A minibinder against an iron-molybdenum cofactor biosynthesis protein

A glutamate on one helix of the target offers its negative charge to a cluster of basic side chains on the binder. Beside it lie a hydrophobic patch, a second helix and loops with accessible backbone. The target is the dinitrogenase iron-molybdenum cofactor biosynthesis protein from Hippea, possibly a single domain of it, and the binder has 84 residues. All structures here are models, and all effects on binding are predictions drawn from them rather than measurements.

Target sequence: MKIMITAKGDKLESTIDERYGRGEYFIIYDTDSGEFEAIKNPFLNNQGGVGVSTAQFSVEKGINAIISGSYGPNALEILRSANLELYKAQQGTVKDNIELLKEGKLERF

Starting binder: QNELDEELKGFSKREREQVIILSRRGPILLVLMKQNGGDPNAPDVQSAIKHLEKRIKKVAKFKGASRFVKDAEDILKFVLSQNQ

The predicted pose of the binder on its target:
Amino acid sequence: MKIMITAKGDKLESTIDERYGRGEYFIIYDTDSGEFEAIKNPFLNNQGGVGVSTAQFSVEKGINAIISGSYGPNALEILRSANLELYKAQQGTVKDNIELLKEGKLERF
Amino acid sequence: QNELDEELKGFSKREREQVIILSRRGPILLVLMKQNGGDPNAPDVQSAIKHLEKRIKKVAKFKGASRFVKDAEDILKFVLSQNQ
């Protein structure tokens, strides 16, 4: 399955970025292959609607689960309507949070 | 959910991903309609319509996908009917 994590950098060792729609990077990790893609957030220069844009992006990328710290109400409504699994990120790295999710130790948002 | 999982068994892994995206795009379009006051011409709604149309065309090529396509087309027809 594909997991999207909001991060402050482009590596699995990067720190979590709490902000869903305004995170600096999106890390897309495939639990089947162990491979990942890092994408600089293309919506950072938008003046509004970044949460909605990010939610549509997540669905278009085939994301099944999201790890982030905060969601805007409109983004949250979209993500829940699409039955994406939303997880509450813990302080630490992207890698730490991926491992916690695999162990069933991340709290659902 | 278990019913969706059973229906997906007839598809390849790549096809399942596309069918799942299609099944998510309908509800998203309806939420965006609500968030935009029921205005099908709002930019976010128009973007969602285009995403849904793209997935319909792609998934319509898959053997056994007609129910998923029909469900998505019903949502699209409803939203477009509000554009009067």
């Amino acid at each position: 399955m594909k997991i999207m994590i909001t991060a402050k950098g482009d590596k699995l060792e990067s720190t979590i970025d709490e902000r869903y729609g305004r995170g600096e990077y999106f890390i897309i990790y495939d639990t089947d292959s162990g491979e990942f893609e890092a994408i600089k957030n293309p919506f950072l220069n938008n003046q509004g609607g970044v949460g909605v844009s990010t939610a549509q992006f997540s669905v278009e990328k085939g994301i099944n689960a999201i790890i982030s710290g905060s969601y805007g109400p409109n983004a949250l409504e979209i993500l829940r309507s699409a039955n994406l699994e939303l997880y509450k990120a813990q302080q630490g790295t992207v890698k730490d949070n991926i491992e916690l999710l695999k162990e069933g130790k991340l709290e659902r948002f | 959910q278990n019913e969706l999982d059973e229906e997906l068994k007839g598809f390849s892994k790549r096809e399942r991903e596309q069918v799942i995206i299609l099944s998510r795009r309908g509800p998203i379009l309806l939420v965006l309609m609500k968030q935009n006051g029921g205005d099908p011409n709002a930019p976010d709604v128009q973007s969602a319509i285009k995403h849904l149309e793209k997935r319909i065309k792609k998934v319509a090529k898959f053997k056994g996908a007609s129910r998923f396509v029909k469900d998505a087309e019903d949502i699209l027809k409803f939203v477009l009917s509000q554009n009067q």

The binder's second helix lies across the target's Val59, Ile78 and Ala82, while its third helix approaches the glutamate, Glu60. Changed residues always belong to the binder, and the partners they touch belong to the target. Each mutant is compared with the reference, the best design so far, which is initially the starting binder.

The first mutant combines Glu17 to Asp with Ala48 to Tyr. Glu17, in the second helix, forms a salt bridge with the target's Lys2, and Ala48, in the third, grazes Gln56. The pair is strongly disfavored by the calculation, and no reliable binding mode emerges. A shorter acid may fall short of the lysine, or the ring may crowd the interface.

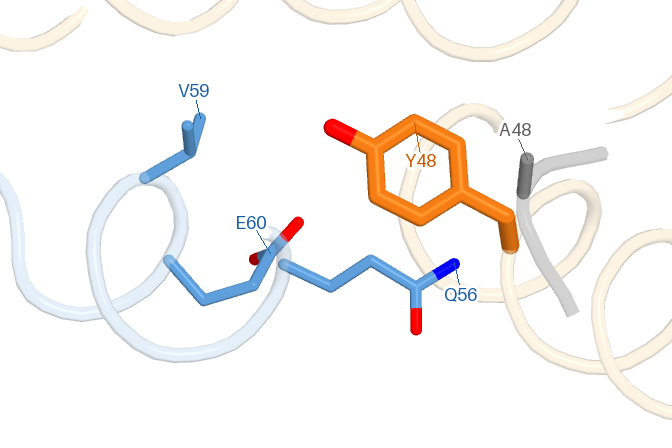
Ala48 to Tyr near the target's Gln56, Val59 and Glu60, with the old side chain gray, the new one orange and target residues blue. Here and below, any dashes link polar atoms that lie close in one sampled model; the text follows the consensus of the predictions, so the two can differ.

Lys13 to Pro replaces a second-helix residue that only brushes the target's Asp32. The change is predicted to be harmful. Proline makes no lasting contact, and it probably both disturbs the helix and removes a useful positive charge near the aspartate.

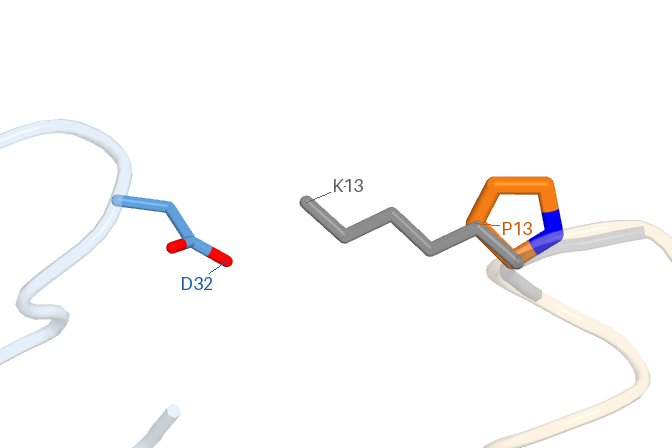
Lys13 to Pro near the target's Asp32.

Ile28 rests against the target's Val59, Ile78 and Ala82. Changing Ile28 to Asn is predicted to be very harmful, and the binder can no longer be placed with confidence. An amide on this patch would likely give up water without finding hydrogen-bond partners.

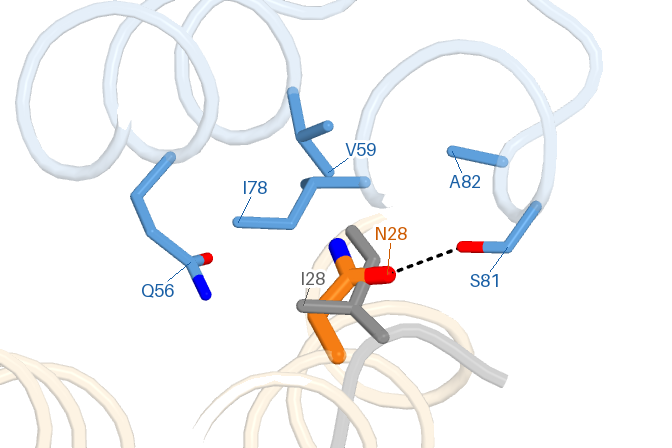
Ile28 to Asn among the target's Gln56, Val59, Ile78, Ser81 and Ala82.

Another mutant carries Arg24 to Pro, Asp44 to Arg and His51 to Leu. Arg24 lies against the target's Val59, Ala82 and Leu84 and hydrogen-bonds to the backbone of Ile63 and Ala82. In the third helix, Asp44 skims Val52 and Gln56, and His51 leans on Glu60. The calculation strongly disfavors the set and leaves its placement uncertain. Proline within a helix, in place of so well-connected a residue, is the obvious suspect, though its effect is not isolated.

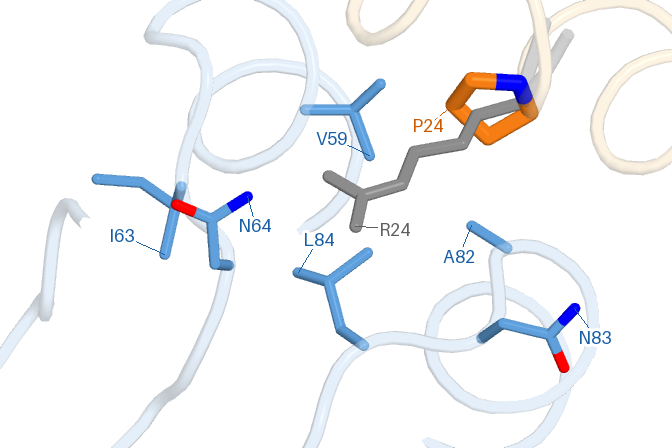
Arg24 to Pro, laid onto the earlier design's pose, with the target's Val59, Ile63, Asn64, Ala82, Asn83 and Leu84.

Glu17 to Ile, Lys54 to Leu and Arg55 to Lys together alter salt-bridging residues: Glu17 pairs with the target's Lys2, and the others with Glu60. This mutant is predicted to be harmful and has no dependable docked structure. Lost charge pairing at positions 17 and 54 is a plausible cause.

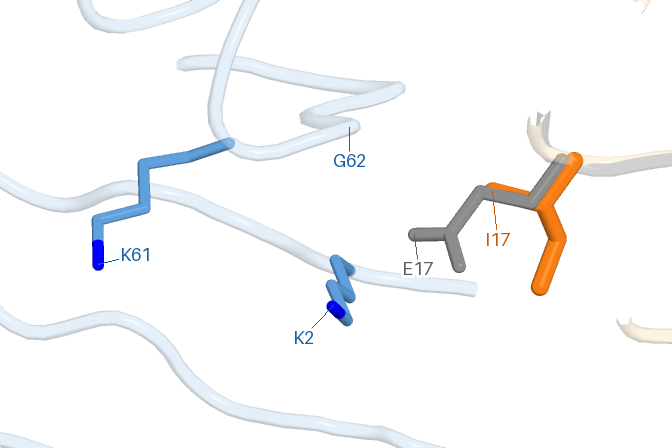
Glu17 to Ile, laid onto the earlier design's pose, near the target's Lys2, Lys61 and Gly62.

Ile20 to Thr comes with Gln35 to Met, both in the second helix. Ile20 has no regular partner, whereas Gln35 lies against the target's Asn74 and hydrogen-bonds to its backbone and to Glu77. The calculation favors the pair, which enters the reference. Thr20 stays out of contact, and Met35 packs against Asn74, Glu77 and Ile78, although the binder's Leu32 loses touch with Ile78. Flexible nonpolar packing may suit this edge better than exposed hydrogen bonds, but the threonine could also contribute.

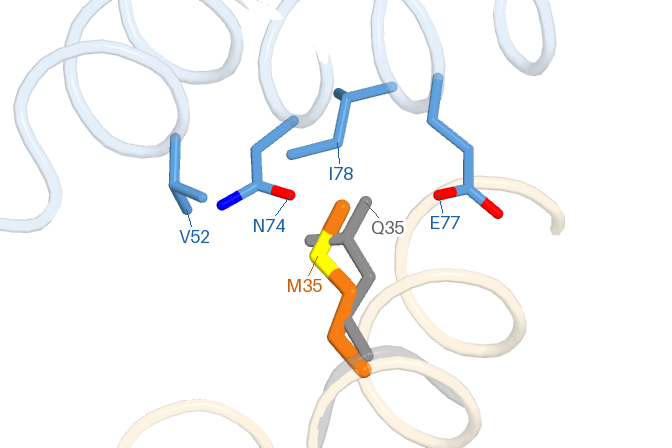
Gln35 to Met with the target's Val52, Asn74, Glu77 and Ile78.

Arg24 to Tyr, Arg25 to Glu and Pro27 to Lys fall within one helical turn. Arg24 holds the target's loop backbone, Arg25 bonds to Gln56 and pairs with Glu60, and Pro27 rests on Ser81. The predicted harm is large. Tyr24 retains only Ala82, Lys27 hardly reaches Ser81, and Glu25 brings a negative charge close to Glu60. The binder's Ile28 also loses Ala82, and Arg55 loses its salt bridge. Repulsion and weaker anchoring probably both count.

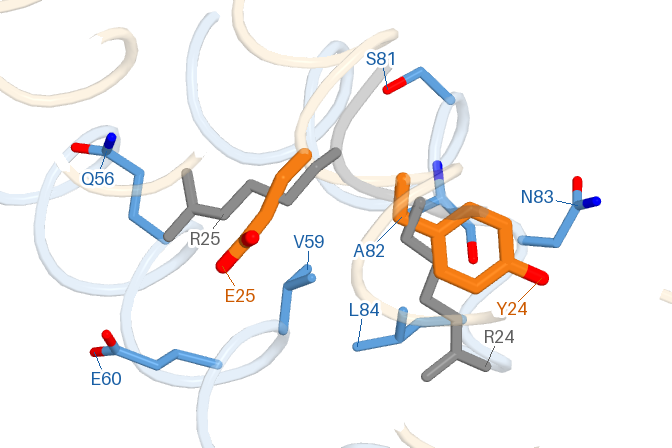
Arg24 to Tyr and Arg25 to Glu with the target's Gln56, Val59, Glu60, Ser81, Ala82, Asn83 and Leu84.

Arg55 to Met, made alone, replaces a third-helix residue that is salt-bridged to the target's Glu60. It is disfavored by the calculation. Methionine finds no steady partner, presumably because it has neither a charge nor a hydrogen-bond donor to offer the carboxylate.

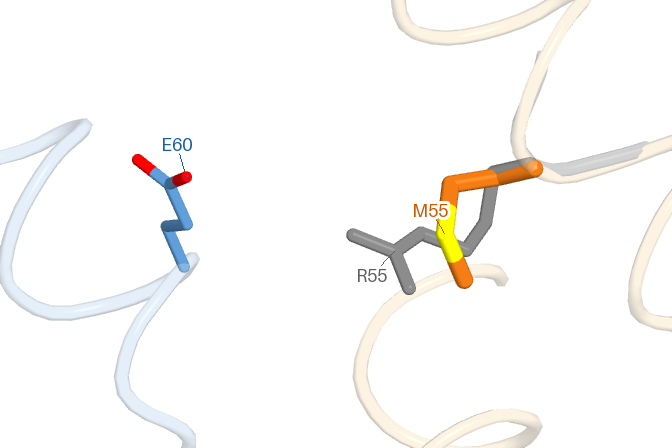
Arg55 to Met near the target's Glu60.

Arg25 to His exchanges another partner of the target's Glu60, one that also bonds to Gln56. The change is predicted to be helpful and is kept. His25 packs against Val59 and Glu60 and hydrogen-bonds to the latter, while the binder's His51 and Lys54 regain contact with that glutamate. The compact ring seems to serve both the nonpolar surface and the acid, perhaps easing the crowding of positive charges.

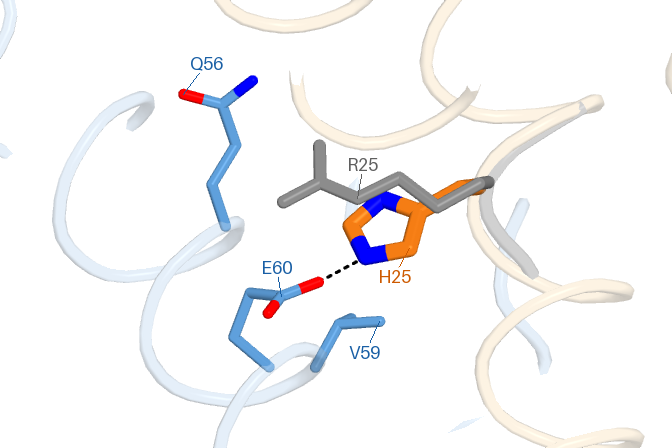
Arg25 to His with the target's Gln56, Val59 and Glu60.

Glu17 to His changes, by itself, the residue paired with the target's Lys2. The calculation disfavors it strongly. His17 settles against Gly62 and the salt bridge is gone. This suggests that the acid matters, and its alteration may have contributed to the earlier setbacks involving this position.

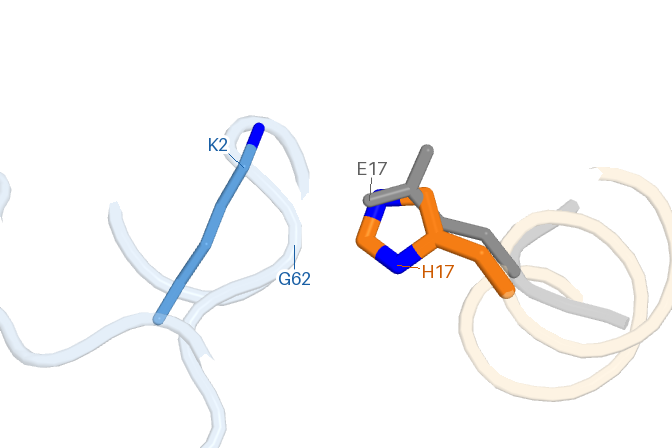
Glu17 to His near the target's Lys2 and Gly62.

Leu32 to Ile is joined by Ser47 to Ala and Ala48 to Tyr. Leu32 sits against the target's Val52, and the other two lightly touch Gln56. This combination is predicted to be very harmful. Ile32 scarcely reaches Val52, Ala47 loses contact, and Tyr48 presses on Gln56. At Glu60, the binder's His51 gains a hydrogen bond but Lys54 loses its salt bridge. Tyr48 has now appeared in two strongly disfavored mutants, so its bulk may be unwelcome, though it is never tested alone.

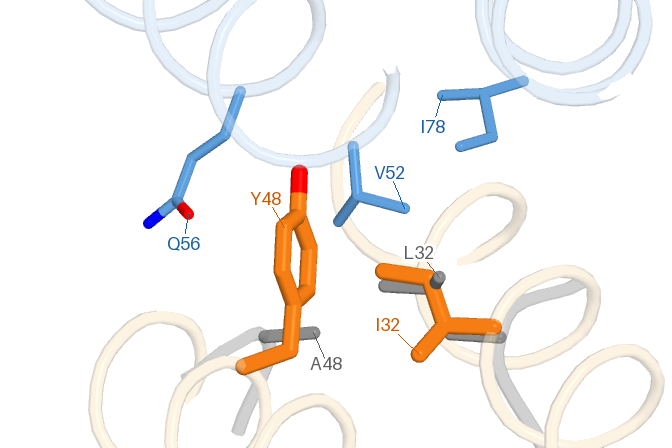
Leu32 to Ile and Ala48 to Tyr with the target's Val52, Gln56 and Ile78.

Glu17 to Ala and Arg24 to Ser shorten the residues that reach the target's Lys2 and its loop backbone, respectively. The mutant is heavily disfavored by the calculation, with no trustworthy placement. Probably neither small side chain can span the gap.

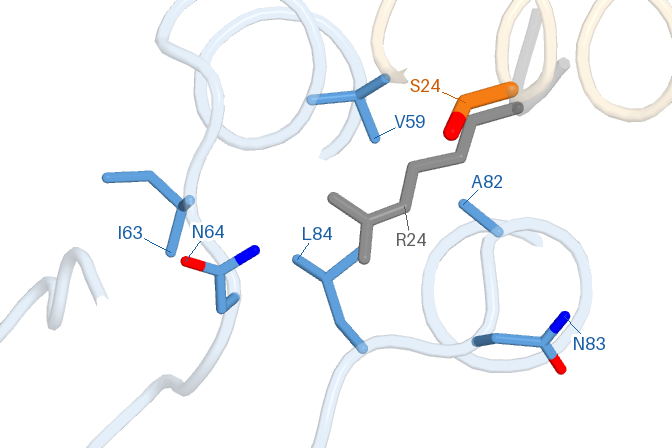
Arg24 to Ser with the target's Val59, Ile63, Asn64, Ala82, Asn83 and Leu84.

Ile28 to Val trims one carbon from the residue covering the target's Val59, Ile78 and Ala82. The calculation favors it, and it joins the reference. Val28 packs only against Ile78. The binder's Leu32 moves from Val52 to Gln56 and Ile78, Ala48 gains a backbone hydrogen bond to Gln56, and Arg24 leaves Val59. Unlike asparagine, valine keeps the position nonpolar, and its smaller size may let the helices settle better.

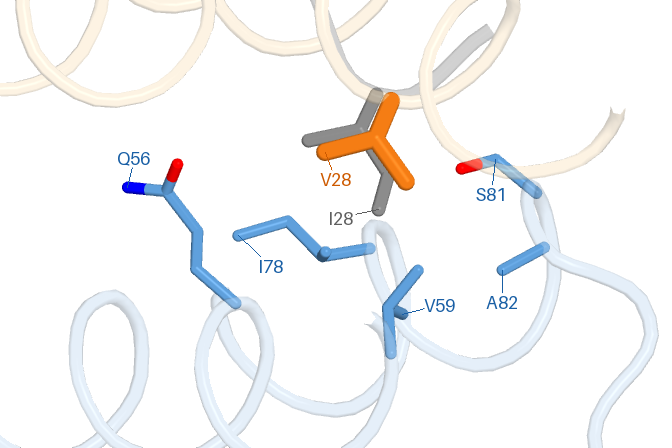
Ile28 to Val among the target's Gln56, Val59, Ile78, Ser81 and Ala82.

Val31 to Asn, His51 to Tyr and Lys54 to Phe affect both contacting helices. Val31 touches the target's Glu77 and Ser81, His51 lies against Gln56 and Glu60, and Lys54 pairs with Glu60. Together the changes are predicted to be very harmful, and the docking becomes uncertain. Larger rings and a lost charge beside Glu60 could explain this, as could poorer packing by asparagine.

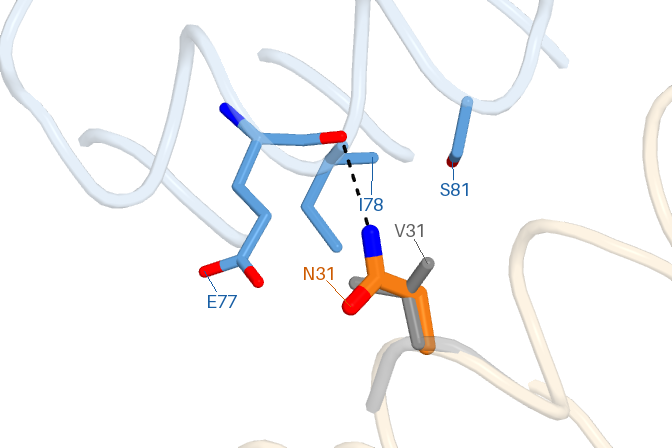
Val31 to Asn with the target's Glu77, Ile78 and Ser81.

Gln1 to Ser, Val19 to Ile and Val31 to Lys make up the next mutant. Gln1, at the binder's tip, brushes the target's Asn83, Val19 has no consistent partner, and Val31 lies on Glu77 and Ser81. The set is favored by the calculation and carried forward. Ser1 and Ile19 make no steady contact, but Lys31 stretches over Glu77, Ile78 and Ser81 and forms a salt bridge with Glu77. The binder's Val28 also reaches Ala82, and the backbone of Asp44 or its partner Gln56 joins the two in a hydrogen bond. Lysine, a hydrocarbon chain with a charged tip, is the likeliest contributor, though it is not isolated.

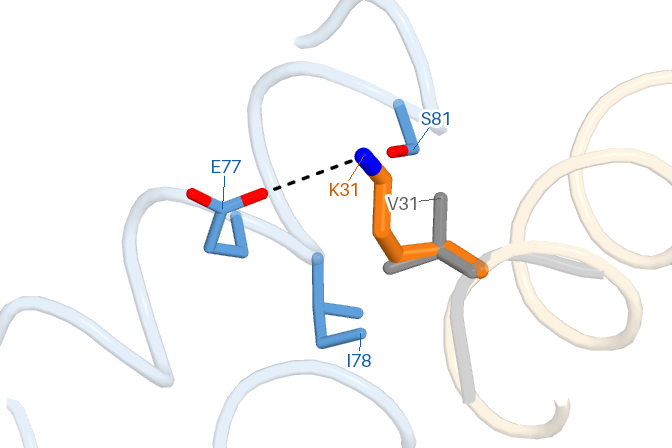
Val31 to Lys with the target's Glu77, Ile78 and Ser81.

Arg24 to Glu reverses the charge of the residue that bonds to the backbone of the target's Ile63 and Ala82 and lies against Ala82 and Leu84. Severe harm is predicted, and no convincing complex results. Backbone carbonyls need donors, which arginine supplies and glutamate does not. Proline, tyrosine and serine likewise lack its long reach with several donors at the tip.

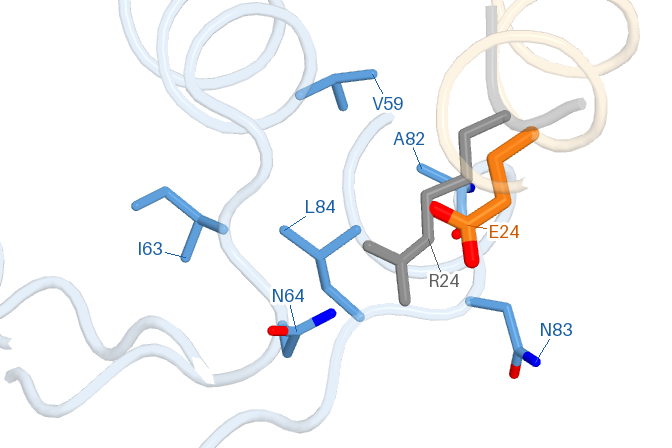
Arg24 to Glu, laid onto the earlier design's pose, with the target's Val59, Ile63, Asn64, Ala82, Asn83 and Leu84.

Ser23 to Val alters a second-helix position with no regular target contact. It is predicted to be harmless but brings no clear gain, so the reference stands. Valine also stays clear of the target, which probably explains the indifference.

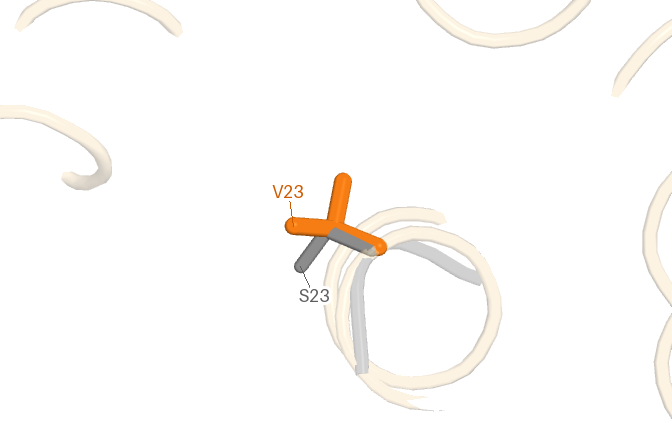
Ser23 to Val, with no target residue close enough to be drawn.

Ser23 to Val then returns with Pro27 to Ala and Arg55 to Trp. Pro27 now only grazes the target's Ser81, while Arg55 pairs with Glu60 and bonds to its backbone. The calculation favors this mutant, and all three changes are kept. Val23 remains out of contact, Ala27 lightly touches Ser81 and Ala82, and Trp55 both packs against Glu60 and hydrogen-bonds to it. The binder's Arg24 adds a bond to the Asn83 backbone, His51 bonds to Glu60, and Leu32 returns from Gln56 to Val52, while Val28 loses Ala82 and Lys31 its salt bridge. Tryptophan has the donor that methionine lacked, and alanine may steady the helix, so either could account for the gain.

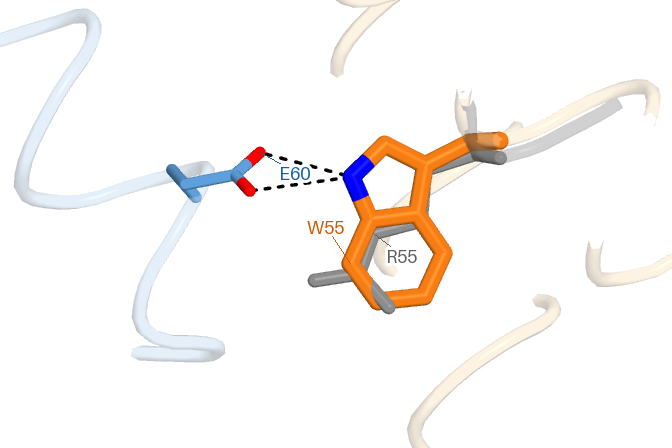
Arg55 to Trp with the target's Glu60.

This mutant is the best design overall. It is strongly favored over the start by the calculation, and its interface is predicted with confidence.

Final binder: SNELDEELKGFSKREREQITILVRHGAVLLKLMKMNGGDPNAPDVQSAIKHLEKWIKKVAKFKGASRFVKDAEDILKFVLSQNQ

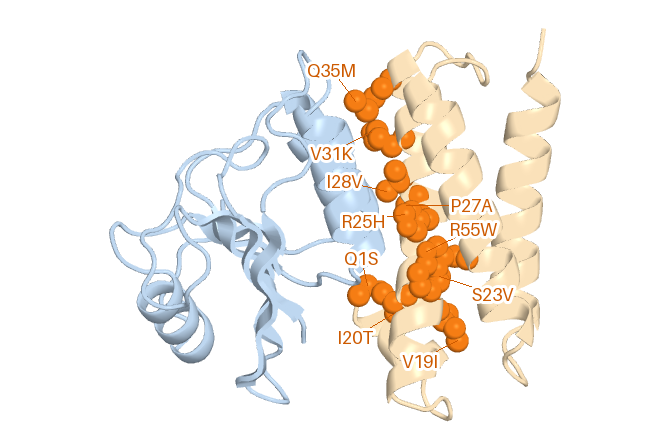
The final complex, with the target pale blue, the binder pale orange and side chains that differ from the start as orange spheres.

The predictions favor a binder that keeps Arg24 to hydrogen-bond with the target's backbone at Ile63, Ala82 and Asn83, and surrounds the target's Glu60 with donors: His25, His51, Lys54 and Trp55. Rings that both pack and donate can stand in for some of the charges there. Over the target's Ile78, they favor a small nonpolar residue at binder position 28, flanked by the longer chains of Lys31, Leu32 and Met35. At the rim, Ile21 rests on the target's Gly62 and Lys13 pairs with Asp32. Glu17 appears worth keeping, although its salt bridge is not among the final contacts. The predictions argue against an acid at binder position 24, an amide at 28, a side chain without a donor at 55 and proline at 13, and, less certainly, against an acid at 25 or a bulky ring at 48.